# Tuning an antibody against a Borrelia acylphosphatase

The target was acylphosphatase from *Borrelia garinii* subsp. *bavariensis*. The site spanned several strands and their neighboring loops, including an aromatic-rich stretch near the C-terminus. The binder was an antibody Fv.

Target sequence: MYKQQYFISGKVQGVGFRFFTEQIANNMKLKGFVKNLNDGRVEIVAFFNTNEQMKKFEKLLKNGNKYSNIENIEKKTLDENYPFQFNNFKIYY

Starting design: VH: QVQLKESGPGLVAPSQSLSITCTVSGLSLTEYVDNWVRQPPGKGLEWLGMIWDDGDKAYNSTLKSRLSISKDNSKSQIFLKMNSLQTIDDARYYCVRVKLETNSFGYWGQGTLVTVSA VL: QAVVTQESALTTSPGETVTLTCRSSTGAVESGYYANWVQEKPDHLFTGLIGATNYRAPGVPARFSGSLIGDKAALTITGAQTEDEAIYFCALDYLALWVFGGGTKLTVL

Modelled complex:
């Protein structure tokens, strides 16, 4: 299992990007969450069973929705001890 | 107005399990996540974990192996179970509803005191 | 586990402006994570004052405000009142987990 954290920079808040992310994650049956940060970035945490699933998610994110503009995606692998028990993908607000 | 009330055992023997029930009354007009927090006597607050309406949850990493959080939406109840209690677990235990829209600790219960007696 | 550091105690006088601060060992504040402020009064009366770093909860007096100052989250009380004597906890959201600071005892003399 791959546990990934993403920080998305650009025009990504107030443009439906969290909803867009949730739709991708639900269609791919991913677990995790998406939330805004104080600095205008969006944080995404997602759990993947395979590297192929992870790469597909990242590609779909890079496309963005009609109203967003992604300038950068920073990626970090989370510790296997990360203590979240998700069955679903959540939006934080 | 949303109100939360904790009900617990008061005294627990060492190495035994703690079970606390939080009963919620009133309607919440916004999305929320319910949390458990404790305060040992004379000390600060420690976050224990949280649970969403769909049963998704997260735990304090140092306590994860001893904690179980669940809820019964039909009874408006949230449950905390903690195993292998020791005197370091003496605390007042609170359920707290966090409003997701504002990320705020909007509603606090009065807390229930738990003492682990030797 | 992250450590959230607050001043242990501060003293102010009625009418003065006082600022309480909150810093994370993980750099959560400067990394853009939300901070919250909670007030504790006797007997175990908790009130959420500030959410999402700067959102004043409904019913909280306007003299309370939340902000960021460098690598710290800040709670400012502009024109402190005697009833503001309390313990103030900062809570930081990191990876959808909460960590509380040790609390600041504010004395208003």
């Amino acid at each position: 299992m791959y546990k990934q954290q993403y920080f998305i920079s650009g025009k990504v808040q107030g443009v439906g990007f969290r909803f867009f992310t949730e739709q991708i994650a639900n269609n791919m049956k991913l677990k995790g969450f998406v939330k805004n940060l104080n600095d205008g970035r969006v944080e995404i945490v997602a759990f993947f069973n395979t590297n192929e699933q992870m790469k597909k998610f990242e590609k779909l994110l890079k496309n963005g929705n009609k109203y967003s503009n992604i300038e950068n995606i920073e990626k970090k692998t989370l510790d296997e001890n990360y203590p979240f028990q998700f069955n679903n993908f959540k939006i934080y607000y | 107005q949303v109100q939360l009330k904790e009900s617990g055992p008061g005294l627990v023997a060492p190495s035994q399990s703690l079970s606390i029930t939080c009963t919620v009354s009133g309607l919440s007009l916004t999305e929320y996540v319910d949390n458990w927090v404790r305060q040992p006597p004379g000390k600060g607050l420690e976050w224990l974990g949280m649970i969403w309406d769909d049963g998704d949850k997260a735990y304090n990493s140092t306590l994860k192996s001893r904690l179980s959080i669940s809820k019964d939406n039909s009874k408006s109840q949230i449950f905390l179970k903690m195993n292998s209690l020791q005197t370091i677990d003496d605390a007042r235990y609170y359920c707290v509803r966090v409003k997701l829209e504002t990320n705020s600790f909007g509603y606090w219960g009065q807390g229930t005191l738990v003492t682990v007696s030797a | 586990q992250a450590v959230v550091t607050q001043e242990s105690a501060l003293t102010t006088s009625p009418g003065e402006t006082v600022t309480l601060t909150c810093r994370s060992s993980t750099g959560a504040v400067e990394s853009g994570y939300y901070a919250n402020w909670v007030q504790e009064k006797p007997d175990h009366l908790f009130t959420g004052l500030i959410g999402a770093t700067n959102y004043r909860a409904p019913g909280v007096p306007a003299r309370f405000s939340g902000s960021l100052i460098g690598d710290k989250a800040a709670l400012t009380i502009t024109g402190a009142q005697t009833e503001d004597e309390a313990i103030y906890f900062c809570a930081l959201d990191y990876l959808a987990l909460w960590v509380f600071g040790g609390g600041t005892k504010l004395t208003v003399l």

All structures and binding effects here were computed, and none was measured in a lab. Binder residues carry H: for the heavy chain or L: for the light chain, while target residues have no prefix. Numbering is sequential along each chain. Each variant was built on, and compared with, the best design so far.

## CDR-L3 and CDR-H2 around Tyr82 and Phe84

Mutating L:leucine 95 to arginine sharply decreased predicted affinity. L:Leu95, in CDR-L3, had rested against Gln5, Leu78 and Tyr82, with a backbone hydrogen bond to Tyr82. The variant could not be placed reliably on the target, perhaps because a long, charged side chain suited this partly hydrophobic spot badly.

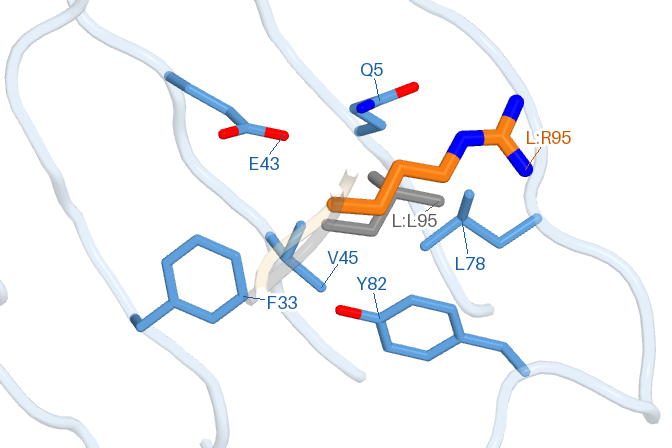
L:Leucine 95 to arginine near Gln5, Leu78 and Tyr82, with the old side chain gray, the new one orange and target residues blue. Only one of the repeated predictions is pictured each time, with dashes for its possible hydrogen bonds; a bond that most other predictions lack is treated as absent in the text.

Changing H:alanine 58 to tyrosine made a much poorer predicted binder. The alanine's methyl group, in CDR-H2, had touched Phe84. No trustworthy binding pose emerged with tyrosine, suggesting too little room for a ring.

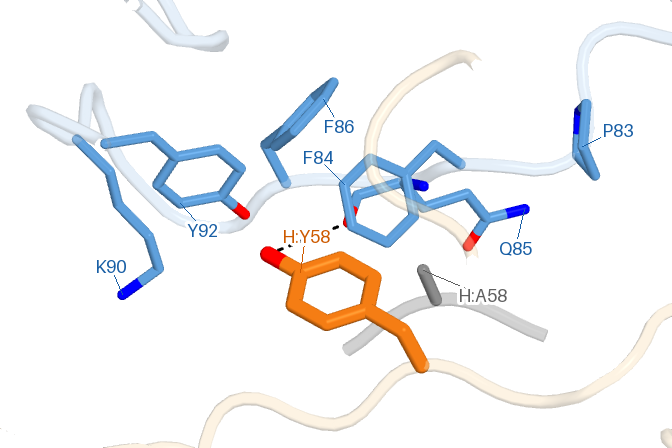
H:Alanine 58 to tyrosine near Pro83, Phe84 and Phe86.

With L:leucine 95 to valine, predicted affinity decreased steeply, and the pose was again uncertain. Valine is hydrophobic but shorter, and branches closer to the backbone. Taken with the arginine result, this implied that leucine's shape mattered against Leu78 and Tyr82.

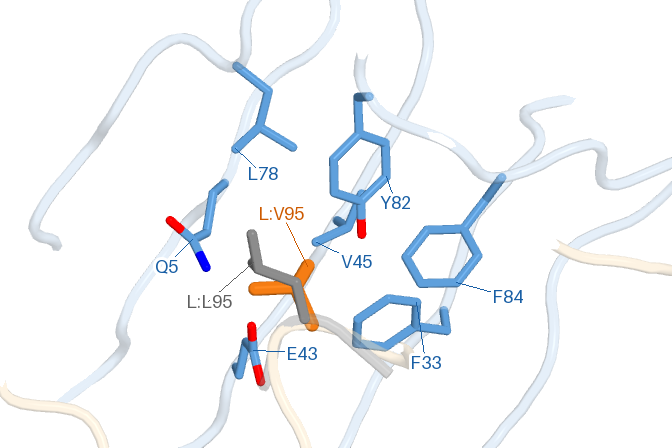
L:Leucine 95 to valine near Gln5, Leu78 and Tyr82.

## The loops facing Tyr92 and Asn38

The variant taking H:leucine 100 to proline was a poorer predicted binder. This CDR-H3 leucine had leaned on Tyr92, whereas proline made no lasting contact with the target. A new backbone hydrogen bond from H:Asp54 to Asn87 apparently did not compensate.

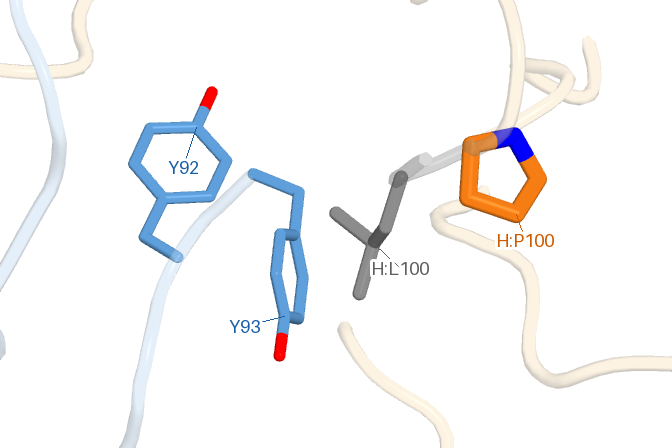
H:Leucine 100 to proline beside Tyr92 and Tyr93.

Pairing L:glycine 32 to asparagine with L:leucine 97 to threonine greatly decreased predicted affinity. The CDR-L1 glycine had formed a backbone-to-backbone hydrogen bond with Asn38, and the CDR-L3 leucine had covered Tyr82, Pro83 and Phe84. The variant had no dependable pose. A disturbed backbone or lost hydrophobic packing could each have been responsible.

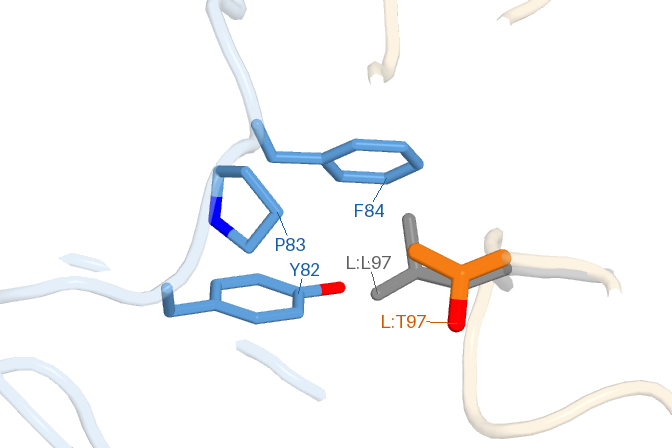
L:Leucine 97 to threonine near Tyr82, Pro83 and Phe84, with the variant laid onto the earlier design's pose.

Combining H:tryptophan 52 to tyrosine with L:serine 31 to tyrosine gave a poorer predicted binder. The CDR-H2 tryptophan had spanned Phe84, Phe86, Lys90 and Tyr92, but the smaller ring reached only Tyr92. L:Tyr31 kept the serine's backbone hydrogen bond to Arg41. Nearby, H:Leu100 lost Tyr92, while new contacts included L:Tyr34 against Tyr93. Reduced packing was a plausible cause, though neither mutation was tested alone.

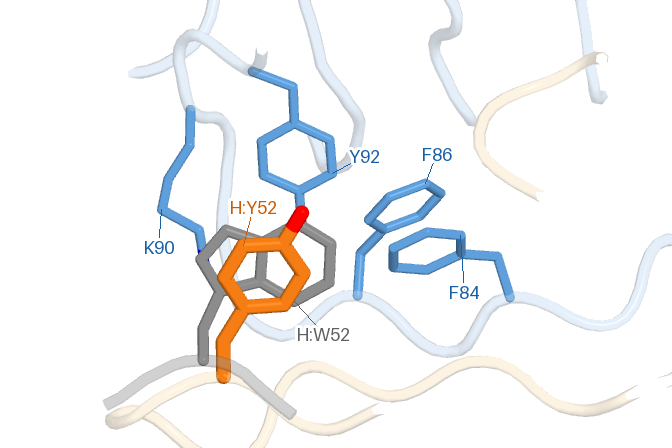
H:Tryptophan 52 to tyrosine among Phe84, Phe86, Lys90 and Tyr92.

## Along Pro83 to Tyr92, and across to Lys35

Mutating H:tyrosine 59 to tryptophan increased predicted affinity. This CDR-H2 tyrosine had lain against Gln85 and made a backbone-to-backbone hydrogen bond with Pro83. Tryptophan preserved these contacts and also packed against Pro83 and Phe84, while framework residue H:Ser61 came to touch Pro83. The broader ring probably covered this nonpolar surface more fully. The mutation was carried forward.

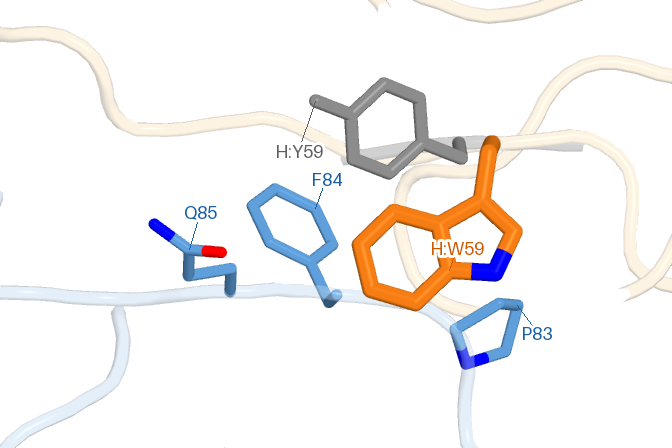
H:Tyrosine 59 to tryptophan beside Pro83, Phe84 and Gln85.

H:Aspartate 56 to glutamate, together with L:leucine 97 to arginine, produced a far poorer predicted binder. The CDR-H2 aspartate had touched Phe86, hydrogen-bonded to Asn87 and formed a salt bridge with Lys90, while the leucine lay against Tyr82 and Pro83. The variant's placement was unreliable. Lengthening the acid may have upset its polar network, or arginine may have been unwelcome on a hydrophobic patch.

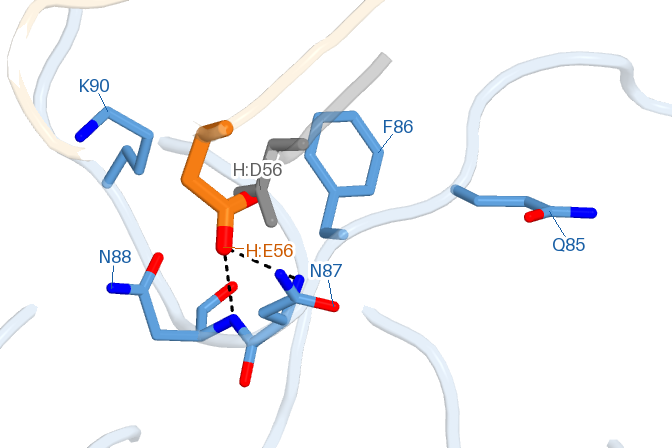
H:Aspartate 56 to glutamate near Phe86, Asn87 and Lys90.

H:Alanine 58 to glycine, together with L:aspartate 93 to glutamate, produced a better predicted binder. Where alanine had pressed on Phe84, glycine only grazed Pro83 and Phe84. The CDR-L3 glutamate retained the salt bridge to Lys35, though it sat close to the like-charged Glu43. H:Trp52 and H:Asp56 each gained a hydrogen bond to Tyr92. Removing the methyl group may have let CDR-H2 settle differently, but the credit could not be divided. Both mutations were kept.

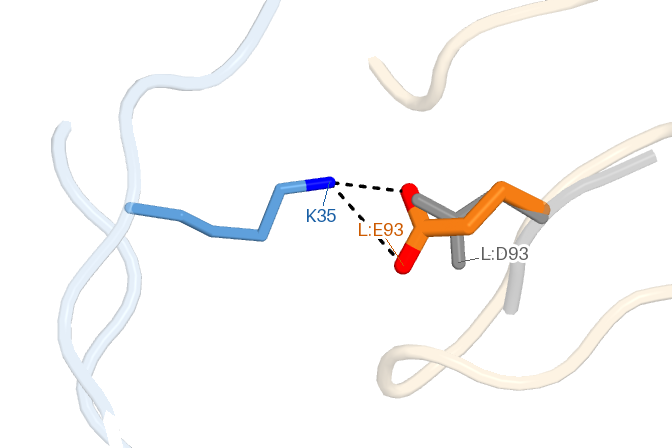
L:Aspartate 93 to glutamate beside Lys35.

## CDR-H2 position 52 and CDR-L1

Predicted affinity decreased greatly on changing H:tryptophan 52 to glutamate. Tryptophan had packed against Lys90 and Tyr92 and hydrogen-bonded to Tyr92. Glutamate kept the Tyr92 contacts and formed a salt bridge with Lys90, but H:Asp56 lost its bond to Tyr92 and gained one to Asn87. An extra charge pair seemed a poor trade for a large ring, perhaps because H:Asp54 and H:Asp56 already served that lysine.

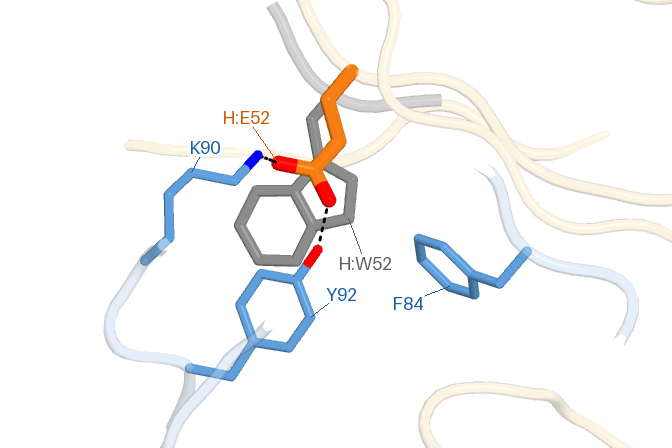
H:Tryptophan 52 to glutamate near Phe84, Lys90 and Tyr92.

Changing L:tyrosine 34 to glutamine increased predicted affinity. The CDR-L1 tyrosine had rested on Asn38, while glutamine merely brushed Asn38 and Tyr93. The contacts did not explain the gain. This variant became the best design so far.

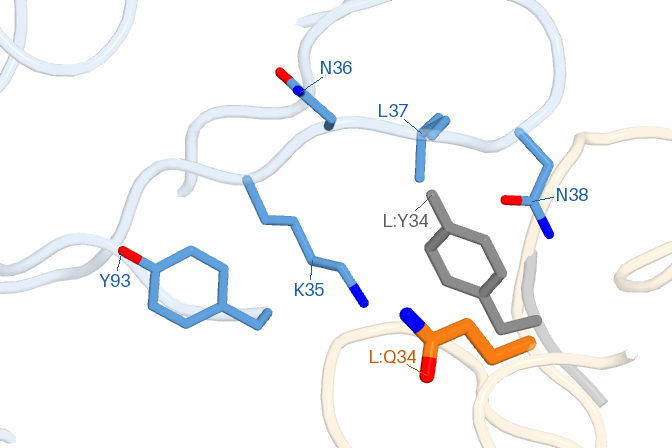
L:Tyrosine 34 to glutamine near Asn38 and Tyr93.

Tried on this new background, H:tryptophan 52 to glutamate gave a poorer predicted binder, though the drop was less severe than before. Packing against Lys90 again gave way to a salt bridge. Glutamate touched and hydrogen-bonded to Tyr92, while H:Asp56 lost its own bond there. The repeat supported a preference for tryptophan's broad surface.

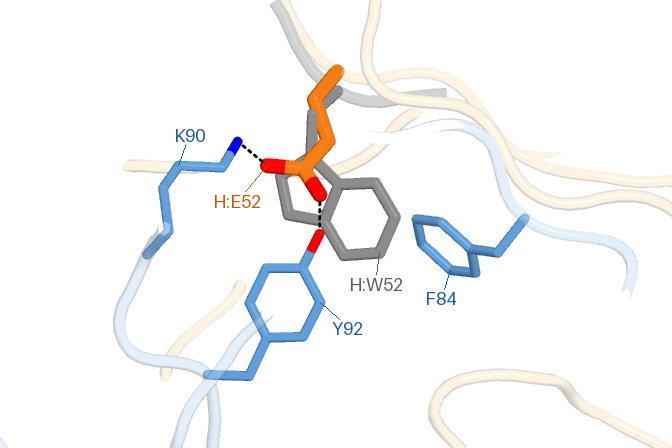
H:Tryptophan 52 to glutamate in the later design, near Phe84, Lys90 and Tyr92.

Mutating L:tyrosine 33 to glutamate caused a large decrease in predicted affinity. This CDR-L1 tyrosine had hydrogen-bonded to Gln5 and Glu43 and packed against Leu37 and Glu43. Glutamate held no stable contact. It lacked the ring and the hydrogen-bond-donating hydroxyl, and Glu43 probably repelled it.

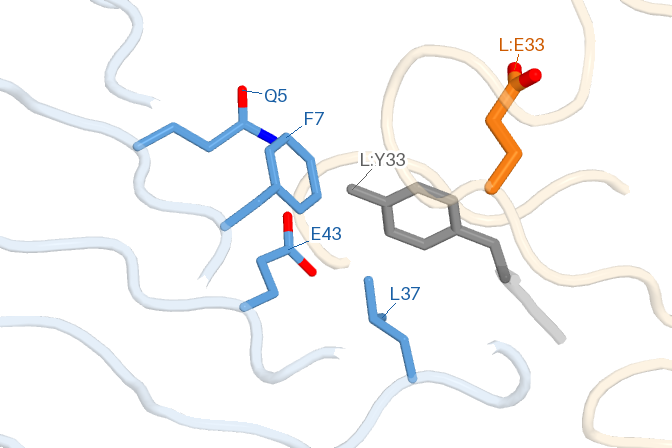
L:Tyrosine 33 to glutamate near Gln5, Leu37 and Glu43.

## The backbone contact at Asn38 and the loop beside Lys90

The variant with H:glycine 58 to asparagine and L:glycine 32 to arginine was a much poorer predicted binder. H:Asn58 packed against Pro83, which glycine had only skimmed. L:Arg32 lost the backbone bond to Asn38 and lay near the like-charged Lys76. Contacts shifted across CDR-H2 too: H:Trp52 gained Phe86, but H:Met50 lost Phe84, H:Asp54 lost Asn87 and H:Asp56 lost Tyr92. Either mutation could have unsettled the fit.

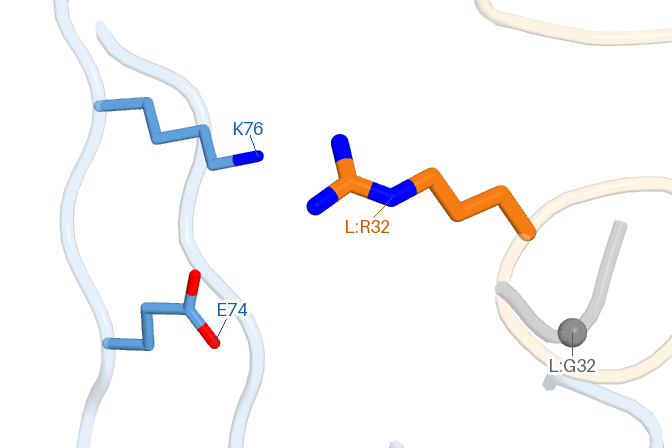
L:Glycine 32 to arginine near Glu74 and Lys76, with the old binder laid onto the new pose.

Changing H:aspartate 54 to glutamate left predicted affinity essentially unchanged. This CDR-H2 position kept its Lys90 salt bridge and backbone bond to Asn87, but lost its hydrogen bond to Asn88. H:Asp56 gave up its Lys90 salt bridge and Tyr92 bond, and packed against Asn87. The remaining charge pair may have been enough. The mutation was not retained.

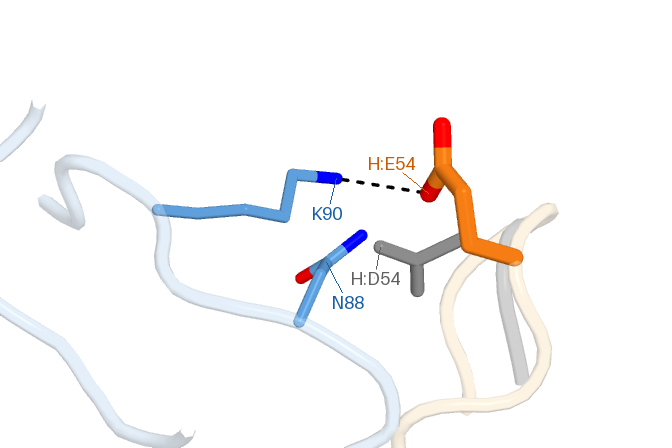
H:Aspartate 54 to glutamate beside Asn88 and Lys90.

## The complete interface

The best design overall carried H:alanine 58 to glycine, H:tyrosine 59 to tryptophan, L:tyrosine 34 to glutamine and L:aspartate 93 to glutamate. It was a far better predicted binder than the starting antibody, with a confidently modelled interface.

Final design: VH: QVQLKESGPGLVAPSQSLSITCTVSGLSLTEYVDNWVRQPPGKGLEWLGMIWDDGDKGWNSTLKSRLSISKDNSKSQIFLKMNSLQTIDDARYYCVRVKLETNSFGYWGQGTLVTVSA VL: QAVVTQESALTTSPGETVTLTCRSSTGAVESGYQANWVQEKPDHLFTGLIGATNYRAPGVPARFSGSLIGDKAALTITGAQTEDEAIYFCALEYLALWVFGGGTKLTVL

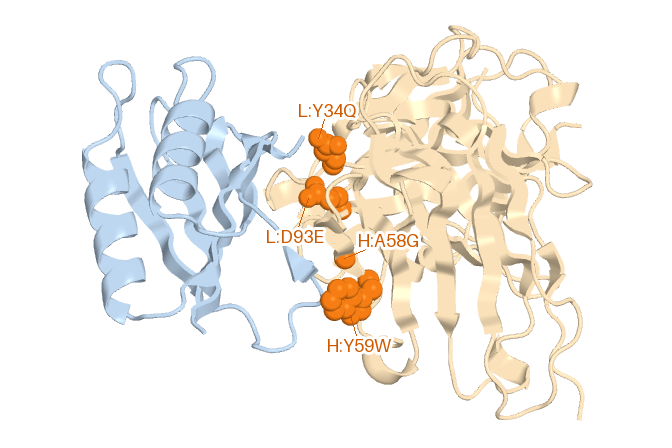
The final complex, with the target pale blue, the binder pale orange and side chains that differ from the start as orange spheres.

## What this target wants from a binder

The predictions favored broad, well-fitted packing along the target's C-terminal stretch: H:Trp59 over Pro83 to Gln85, H:Trp52 against Lys90 and Tyr92, and L:Leu95 against Leu78 and Tyr82. They also favored leucine over proline at H:100. L:Leu97 and a small residue at H:58 looked preferable, although much of that evidence came from paired mutations.

Among the polar contacts, the favored designs placed acids at H:54 and H:56 facing Lys90, with either length tolerated at H:54, and an acid at L:93 facing Lys35. They kept L:Tyr33 bonded to Gln5 and Glu43 and the backbone of L:Gly32 bonded to Asn38. Glutamine was preferred to tyrosine at L:34.

The predictions argued against bulk at H:58, a shorter or charged residue at L:95, and glutamate in place of the rings at H:52 or L:33, even where it added a salt bridge.